Side-chain substitutions in a nanobody directed at a RelE/ParE family toxin

The target was a type II toxin-antitoxin system RelE/ParE family toxin from Spirosoma.

Target sequence: MAGSQKIIVTASAEADLQKIIEFLEENWSLELAIRFINSYYHKLDLIESMPGVGFLSLKDSKVRKVKIDKYNILCYEVSDETISILRILDTRSDPDSNPY

Starting nanobody, numbered sequentially along the chain: QVQLVESGGGSVQAGGSLRLSCAASGQSILTLDFGWFRQAPGKEREGVAALNALRGSTYYADSVKGRFTVSLDNAKNTVYLQMNSLKPEDTALYYCAASFTVYNLSLDNFNGSYWGQGTQVTVSA

Modelled complex:
């Protein structure tokens, strides 16, 4: 059975989450912050059950990407024992500045 | 910026109960994951319990399962640790900590972004 790997959220991804959540709560609303968090959880649930669901990064073939929502892309890597959540990047950012 | 203030510590005899509070300010508790940790003199800090408010998930160390319960009150922006059937080995400085949405709550891998100053719990025989 596939999907037995443990999801690990890296410090870099946690910092990305903090920035997004604080921005939404401070500049928009708690409701929008919660909606983002629920979308993030939904994608992690999907990744946990289907680790290969994300498309491969052209910059790093070990890294997969999946959209959380219109503005946010989640970057992750699958290994034998873990699924590492690496970054959450802005879909509107300059592609040359993105690590993946 | 999130600030966490613990309260509710004190001295009780074995078999007694205490409820610890972790009042958060600066951000809604619904956007955070919480952990309760404790450190006895001469020992390493250890995880006690964890809570994800949005998913309703809780986790407990084996040493406290069945005796301790985490809960929240969103209106007060506060997380609680109810401690029942207290034992002398529960004596420690108790901290609450918050982190941003780690998904797989684990007492071993909790990376707290914010920590309280702690509240002392002393359980006498």
């Amino acid at each position: 059975m596939a999907g037995s790997q443990k999801i690990i959220v890296t410090a870099s991804a946690e910092a990305d989450l903090q920035k997004i959540i604080e921005f939404l709560e401070e500049n928009w609303s708690l409701e929008l912050a919660i909606r983002f968090i629920n979308s993030y959880y939904h994608k992690l649930d999907l990744i946990e059950s289907m680790p290969g669901v994300g498309f491969l990064s052209l910059k790093d073939s070990k890294v997969r990407k999946v959209k959380i929502d219109k503005y946010n892309i989640l970057c992750y890597e699958v290994s034998d024992e873990t699924i590492s959540i690496l970054r959450i990047l802005d879909t509107r950012s300059d592609p040359d500045s993105n690590p993946y | 910026q999130v600030q966490l203030v613990e309260s509710g510590g004190g001295s009780v005899q074995a078999g007694g109960s205490l409820r610890l509070s972790c009042a958060a300010s600066g951000q809604s508790i619904l956007t955070l994951d919480f952990g309760w940790f404790r450190q006895a003199p001469g020992k390493e800090r250890e995880g006690v319990a964890a809570l994800n408010a949005l998913r309703g998930s809780t986790y407990y160390a084996d040493s406290v399962k069945g005796r301790f319960t985490v809960s929240l009150d969103n209106a007060k922006n506060t997380v609680y640790l109810q401690m029942n059937s207290l034992k002398p080995e529960d004596t420690a400085l108790y901290y609450c900590a918050a982190s941003f949405t780690v998904y797989n709550l684990s007492l071993d891998n909790f990376n707290g972004s914010y920590w309280g100053q702690g509240t002392q719990v002393t359980v006498s025989a």

All structures and binding outcomes were estimated by computation, and none was measured.

(1) The first variant combined p.Asn52Phe in the nanobody's CDR2 with p.Thr101Ile in CDR3, and was expected to leave binding about the same. Asn52 had formed a hydrogen bond with target Tyr41, whereas phenylalanine made no stable contact. Ile101 kept the threonine's packing against target Ile37, Tyr40 and Tyr41 and extended it to Leu17 and Ile21, a surface suited to a hydrocarbon side chain. Gains and losses may have cancelled, and the starting sequence remained the working design.

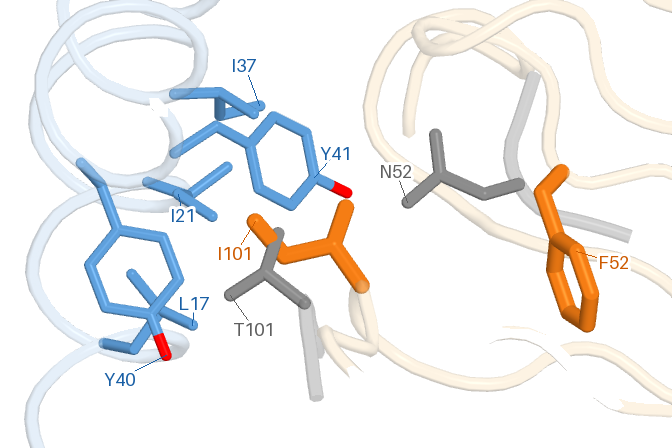
Substitutions p.Thr101Ile and p.Asn52Phe near target Leu17, Ile21, Ile37, Tyr40 and Tyr41, with old side chains gray, new ones orange and target residues blue. Dashes in these pictures mark polar contacts in a single prediction; only those that persist from model to model count as bonds in the text.

(2) Together, p.Thr31Asn in CDR1 and p.Ser106Asp in CDR3 were expected to hurt binding severely. Asn31 still lay against target Ile21 and Ile37 and added a hydrogen bond to Glu25, while the backbone of nanobody Ser28 lost its bond to that glutamate. Position 106 only grazed target Lys6 before and after. A polar amide may have suited the isoleucines less well than threonine with its methyl group, but these modest changes did not explain so large a setback.

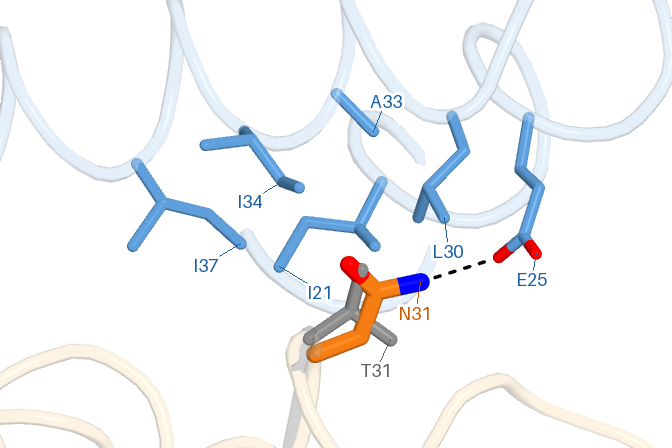
Substitution p.Thr31Asn among target Ile21, Glu25, Ile34 and Ile37.

(3) The CDR3 pair p.Phe100Ser and p.Thr101Asp was expected to hurt greatly. Phe100 had rested on target Gln18, Ile21 and Glu22, with a backbone hydrogen bond to Glu14, and Thr101 had packed against Ile37, Tyr40 and Tyr41. The variant could not be placed reliably on the target, so its contacts were unknown. Removing an aromatic ring while bringing a carboxylate to a hydrophobic patch was a plausible cause.

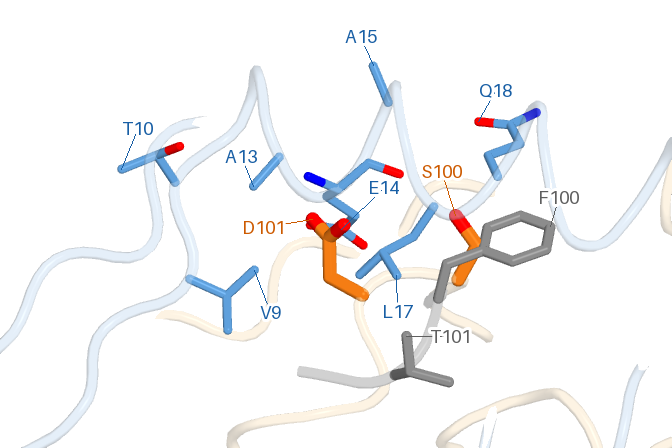
Substitutions p.Phe100Ser and p.Thr101Asp near target Glu14, Leu17 and Gln18, with the variant laid onto the earlier design's pose.

(4) With p.Thr101Leu and p.Asn104Arg, both in CDR3, the changes were expected to help binding. Arg104 exchanged the asparagine's hydrogen bond to the backbone of target Ile7 for a salt bridge with Glu48. Leu101 retained only Ile37 of the threonine's partners, and nanobody Phe100 lost its packing on target Ile21 and Glu22. A positive charge near an acidic residue and a nonpolar group against isoleucine were both reasonable matches, but neither could be credited alone. Both substitutions entered the working design.

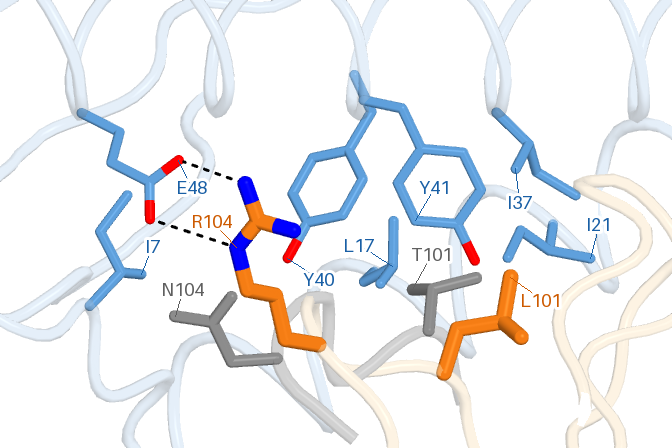
Substitutions p.Thr101Leu and p.Asn104Arg with target Ile7, Ile37, Tyr41 and Glu48.

(5) Introducing p.Leu54Ile in CDR2 with p.Phe100Pro was expected to make little difference. Ile54 preserved the leucine's contacts with target Ile34 and Ile37 and also reached Tyr41. Pro100 stayed against target Gln18 but gave up the phenylalanine's packing on Glu14. Nanobody Val102 and Tyr103 gained hydrogen bonds, perhaps in compensation. An aromatic ring at position 100 appeared dispensable in this setting, and the working design was kept.

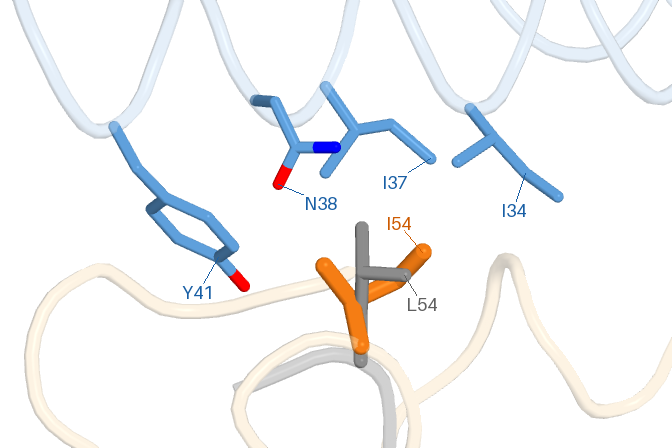
Substitution p.Leu54Ile beside target Ile34, Ile37, Asn38 and Tyr41.

(6) For p.Ser28Arg in CDR1 and p.Leu54Val, the expected effect was again neutral. Arg28 maintained the serine's backbone hydrogen bond to target Glu25 and its contact with target Leu30. It also packed against Glu25, though without a salt bridge. The shorter Val54 kept target Ile37 and traded Ile34 for Tyr41, suggesting that this patch accepted several aliphatic shapes. Neither substitution was carried forward.

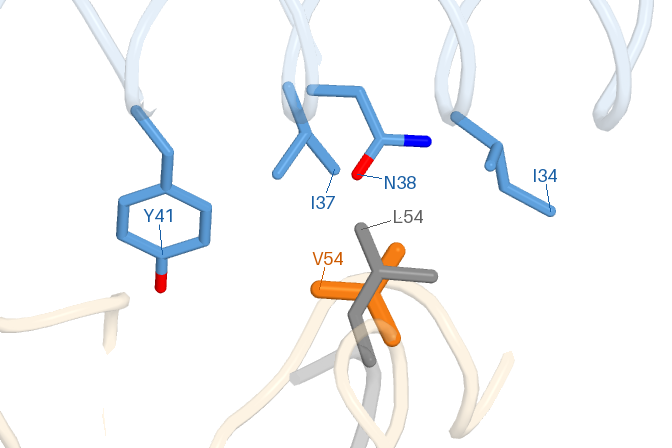
Substitution p.Leu54Val beside target Ile34, Ile37, Asn38 and Tyr41.

(7) A variant bearing p.Arg55Pro in CDR2 and p.Phe100Tyr was expected to hurt binding badly. Arg55 had lain against target Tyr41 and formed a salt bridge with Asp45, and proline did neither. Tyr100 was well engaged, packing on target Gln18 and Ile21 and hydrogen bonding to Glu22 and, through its backbone, Glu14. The loss of the arginine, possibly compounded by proline's constraint on the loop, therefore seemed the likelier cause.

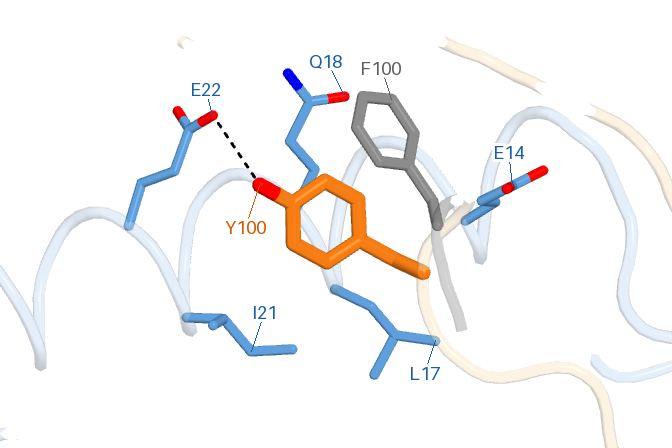
Substitution p.Phe100Tyr among target Glu14, Gln18, Ile21 and Glu22.

(8) In CDR1, p.Gln27Tyr with p.Ser28Leu was expected to hurt. Tyr27 kept the glutamine's hydrogen bond to target Gln18 and added packing there. Leu28 still touched target Leu30, but the backbone bond to Glu25 disappeared. Nanobody Thr31 also lost target Ile37, and Asn52 lost its bond to Tyr41. Since position 28 had accommodated arginine, a shift in how the loops sat seemed a better explanation than bulk at that position alone.

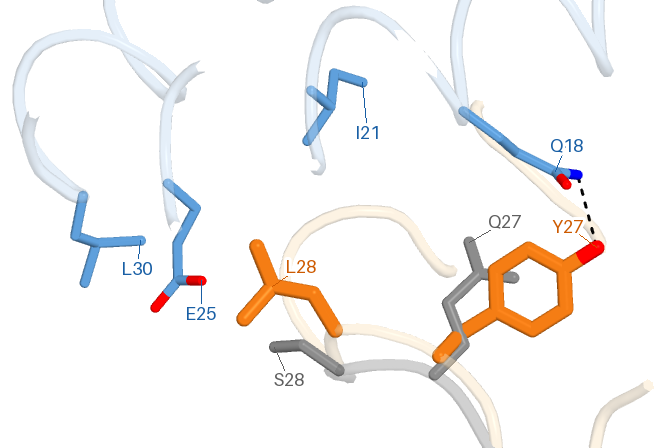
Substitutions p.Gln27Tyr and p.Ser28Leu near target Gln18, Ile21, Glu25 and Leu30, with the old binder laid onto the new pose.

(9) Pairing p.Phe34Leu in CDR1 with p.Ser113Lys in CDR3 was expected to help. Position 34 made no lasting contact with the target in either form, and Lys113 only brushed Glu14, where serine had had no steady partner. Nanobody Tyr103 gained a hydrogen bond to the backbone of target Asp45. Attraction to the acidic surface or a change in loop support was possible, but the direct contacts explained little. The working design took up both substitutions.

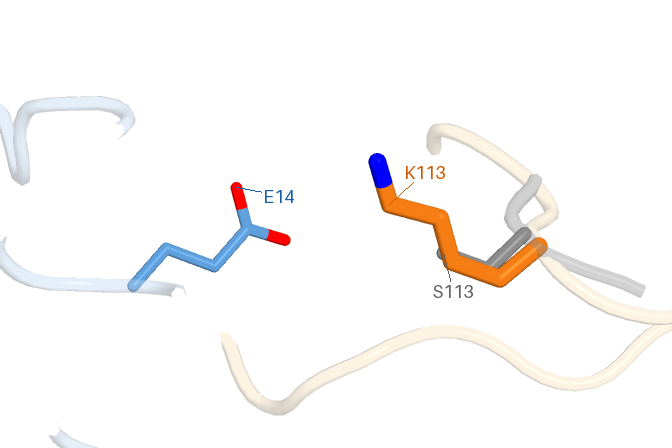
Substitution p.Ser113Lys near target Glu14.

(10) No appreciable change was expected from p.Leu32Phe in CDR1 together with p.Phe100Pro. Neither residue at position 32 engaged the target, and Pro100 packed on target Glu14 and Gln18 as phenylalanine had. Gln18 lost its hydrogen bond with nanobody Gln27 but gained bonds with Lys113 and Tyr114. The compact proline ring again seemed an adequate replacement, although the working design stayed as it was.

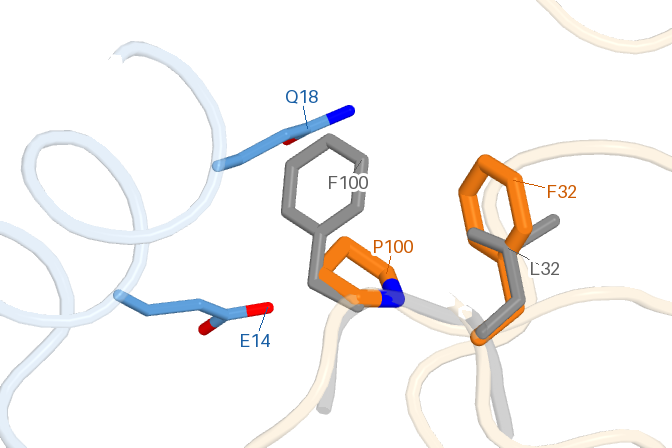
Substitutions p.Phe100Pro and p.Leu32Phe, shown with target Glu14 and Gln18.

(11) The CDR2 substitutions p.Asn52Ile and p.Arg55Tyr were expected to hurt binding. Ile52 could not reproduce the asparagine's hydrogen bond to target Tyr41. Tyr55 still packed on that ring and bonded to target Asn38, but the salt bridge with Asp45 was gone. Because the bond from position 52 had also been lost in the neutral first variant, suspicion fell mainly on the missing charge.

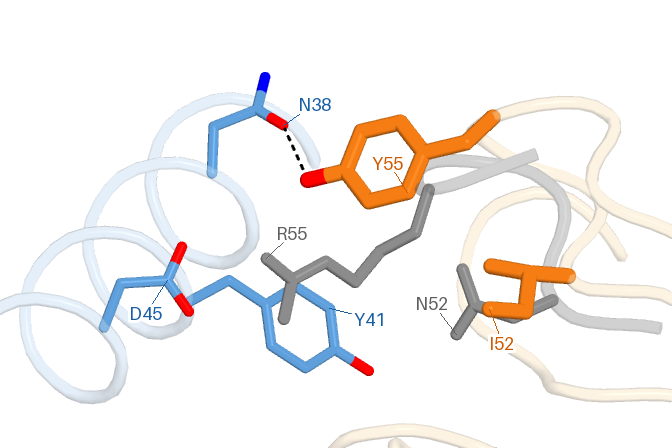
Substitutions p.Arg55Tyr and p.Asn52Ile near target Asn38, Tyr41 and Asp45.

(12) Combining p.Leu30Ser in CDR1 with the reversion p.Arg104Asn was expected neither to help nor to hurt. Nanobody Leu30 had packed against target Ile34, which the smaller serine scarcely reached. Asn104 likewise made only a glancing contact with target Glu48 in place of the salt bridge. Both interactions appeared dispensable here, a caution against assigning the gain in variant 4 to arginine alone. The working design retained Leu30 and Arg104.

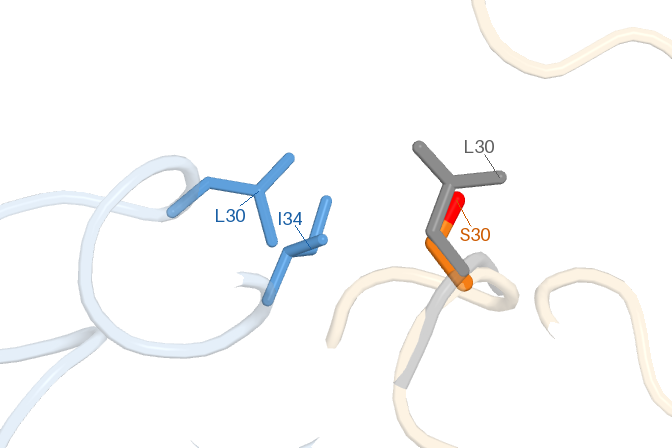
Substitution p.Leu30Ser in the nanobody, beside the target's Leu30 and Ile34.

(13) Substitutions p.Thr31Tyr and p.Arg55His were expected to hurt markedly. Tyr31 kept the threonine's contacts with target Ile21, Glu25 and Ile37 and spread onto target Leu30 and Ala33. Nanobody Ser28 lost its hold on Glu25 and Leu30, suggesting that the ring had crowded it out. The largely uncharged His55 stayed on target Tyr41 and bonded to Asn38, but formed no salt bridge with Asp45. Nanobody Arg104 picked up that aspartate, evidently without making up the deficit.

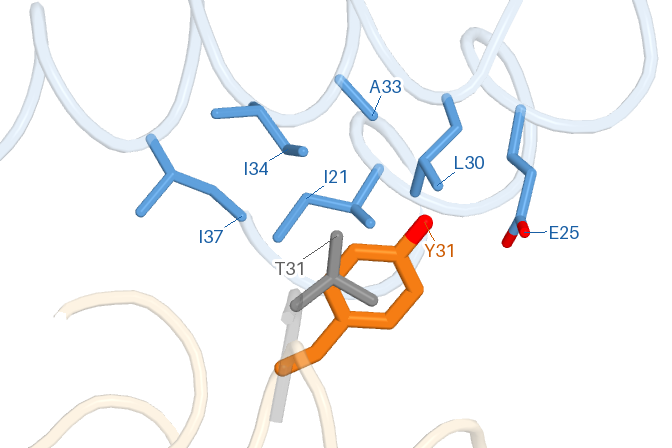
Substitution p.Thr31Tyr among target Ile21, Glu25, Leu30, Ala33 and Ile37.

(14) The combination of p.Leu54Tyr with p.Tyr114Gly in CDR3 was expected to hurt by a wide margin. Tyr54 retained target Ile34 and Ile37, added packing on Asn38 and Tyr41, and hydrogen bonded to Asn38. Tyr114 had only skimmed target Glu22, and glycine made no stable contact. Farther off, nanobody Gln27 lost its bond to target Gln18, and Phe100 came away from Glu14. Glycine may have loosened CDR3, or the bulkier residue 54 may have disturbed the fit, but the two effects could not be separated.

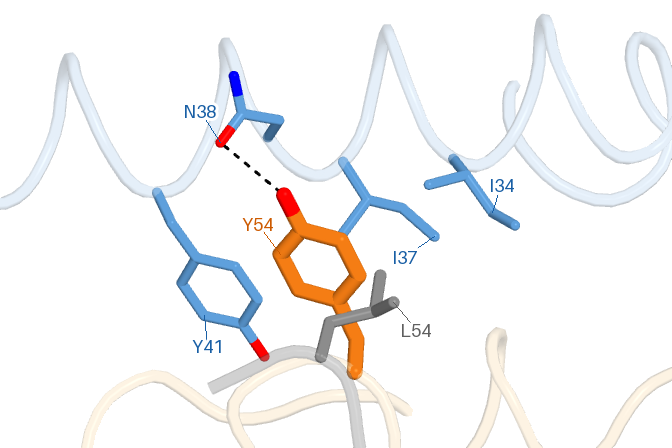
Substitution p.Leu54Tyr beside target Ile34, Ile37, Asn38 and Tyr41.

(15) Placing p.Asn52Trp and p.Arg55Phe in CDR2 was expected to hurt. Both new rings packed against target Tyr41, at the cost of the asparagine's hydrogen bond to it and the arginine's salt bridge with Asp45. Nanobody Tyr103 also lost its bond to the backbone of Asp45. As in the other variants lacking Arg55, additional packing did not seem to replace the charge pairing.

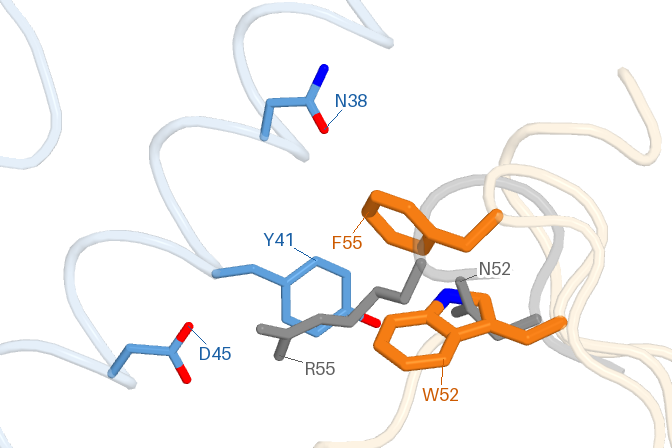
Substitutions p.Arg55Phe and p.Asn52Trp near target Asn38, Tyr41 and Asp45.

(16) With p.Leu30Val and p.Leu101Pro, the changes were expected to hurt binding. Val30 met target Ile34 as leucine had, while Pro101 kept Ile37 and added Ile21 and Tyr41. Neighboring Phe100 shifted from target Glu14 toward Ile21 and Glu22, and Gln27 lost its bond to target Gln18. Position 30 had tolerated serine, so a backbone constraint from Pro101 seemed the more probable cause despite its broader packing.

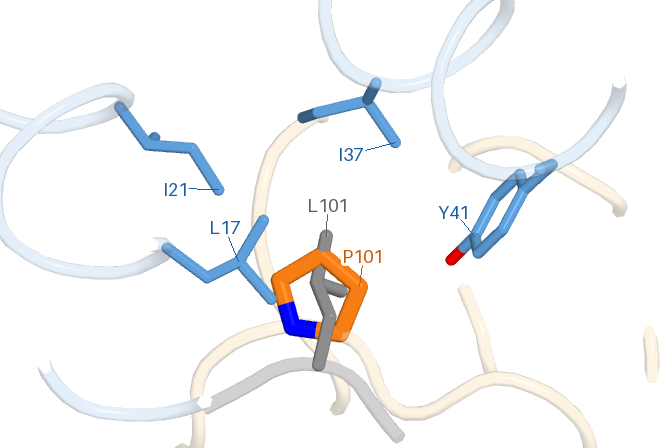
Substitution p.Leu101Pro among target Leu17, Ile21, Ile37 and Tyr41.

The best design overall was variant 9, which carried p.Phe34Leu, p.Thr101Leu, p.Asn104Arg and p.Ser113Lys. Its interface was modelled with confidence, and it was predicted to bind far better than the starting nanobody.

Final sequence: QVQLVESGGGSVQAGGSLRLSCAASGQSILTLDLGWFRQAPGKEREGVAALNALRGSTYYADSVKGRFTVSLDNAKNTVYLQMNSLKPEDTALYYCAASFLVYRLSLDNFNGKYWGQGTQVTVSA

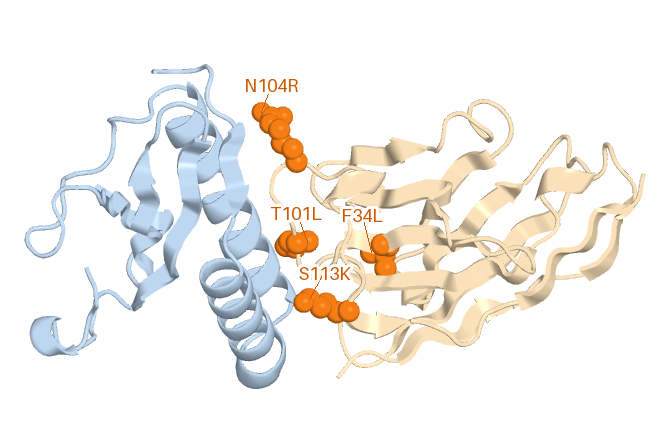
The whole final complex, with the target pale blue, the nanobody pale orange and side chains that differ from the start shown as orange spheres.

For this largely helical site, the predictions favored modestly sized side chains over the hydrophobic patch formed by target Ile21, Ile34 and Ile37. That meant threonine at nanobody position 31, leucine, isoleucine or valine at 54, and leucine at 101, where threonine and isoleucine were also accommodated. Position 100 accepted phenylalanine or proline against target Gln18, and position 30 was permissive.

At the acidic borders of the patch, the predictions most consistently favored nanobody Arg55, lying on target Tyr41 and paired with Asp45. Every variant that replaced it fared worse, although each also carried a second substitution. The same was true of every variant seen to lose the backbone bond from nanobody position 28 to target Glu25. Tyr103 was never varied, but supplied packing on target Ile7 and Leu44 and hydrogen bonds to Asp45 and Glu48. Arg104 and Lys113 added positive charge near acidic residues and arrived in favorable pairs, though neither was shown to help alone.

The predictions argued against removing Arg55 and, more tentatively because the substitutions were paired, against asparagine or tyrosine at 31, tyrosine at 54, aspartate or proline at 101, and glycine at 114. Broader packing by larger side chains did not by itself improve predicted binding.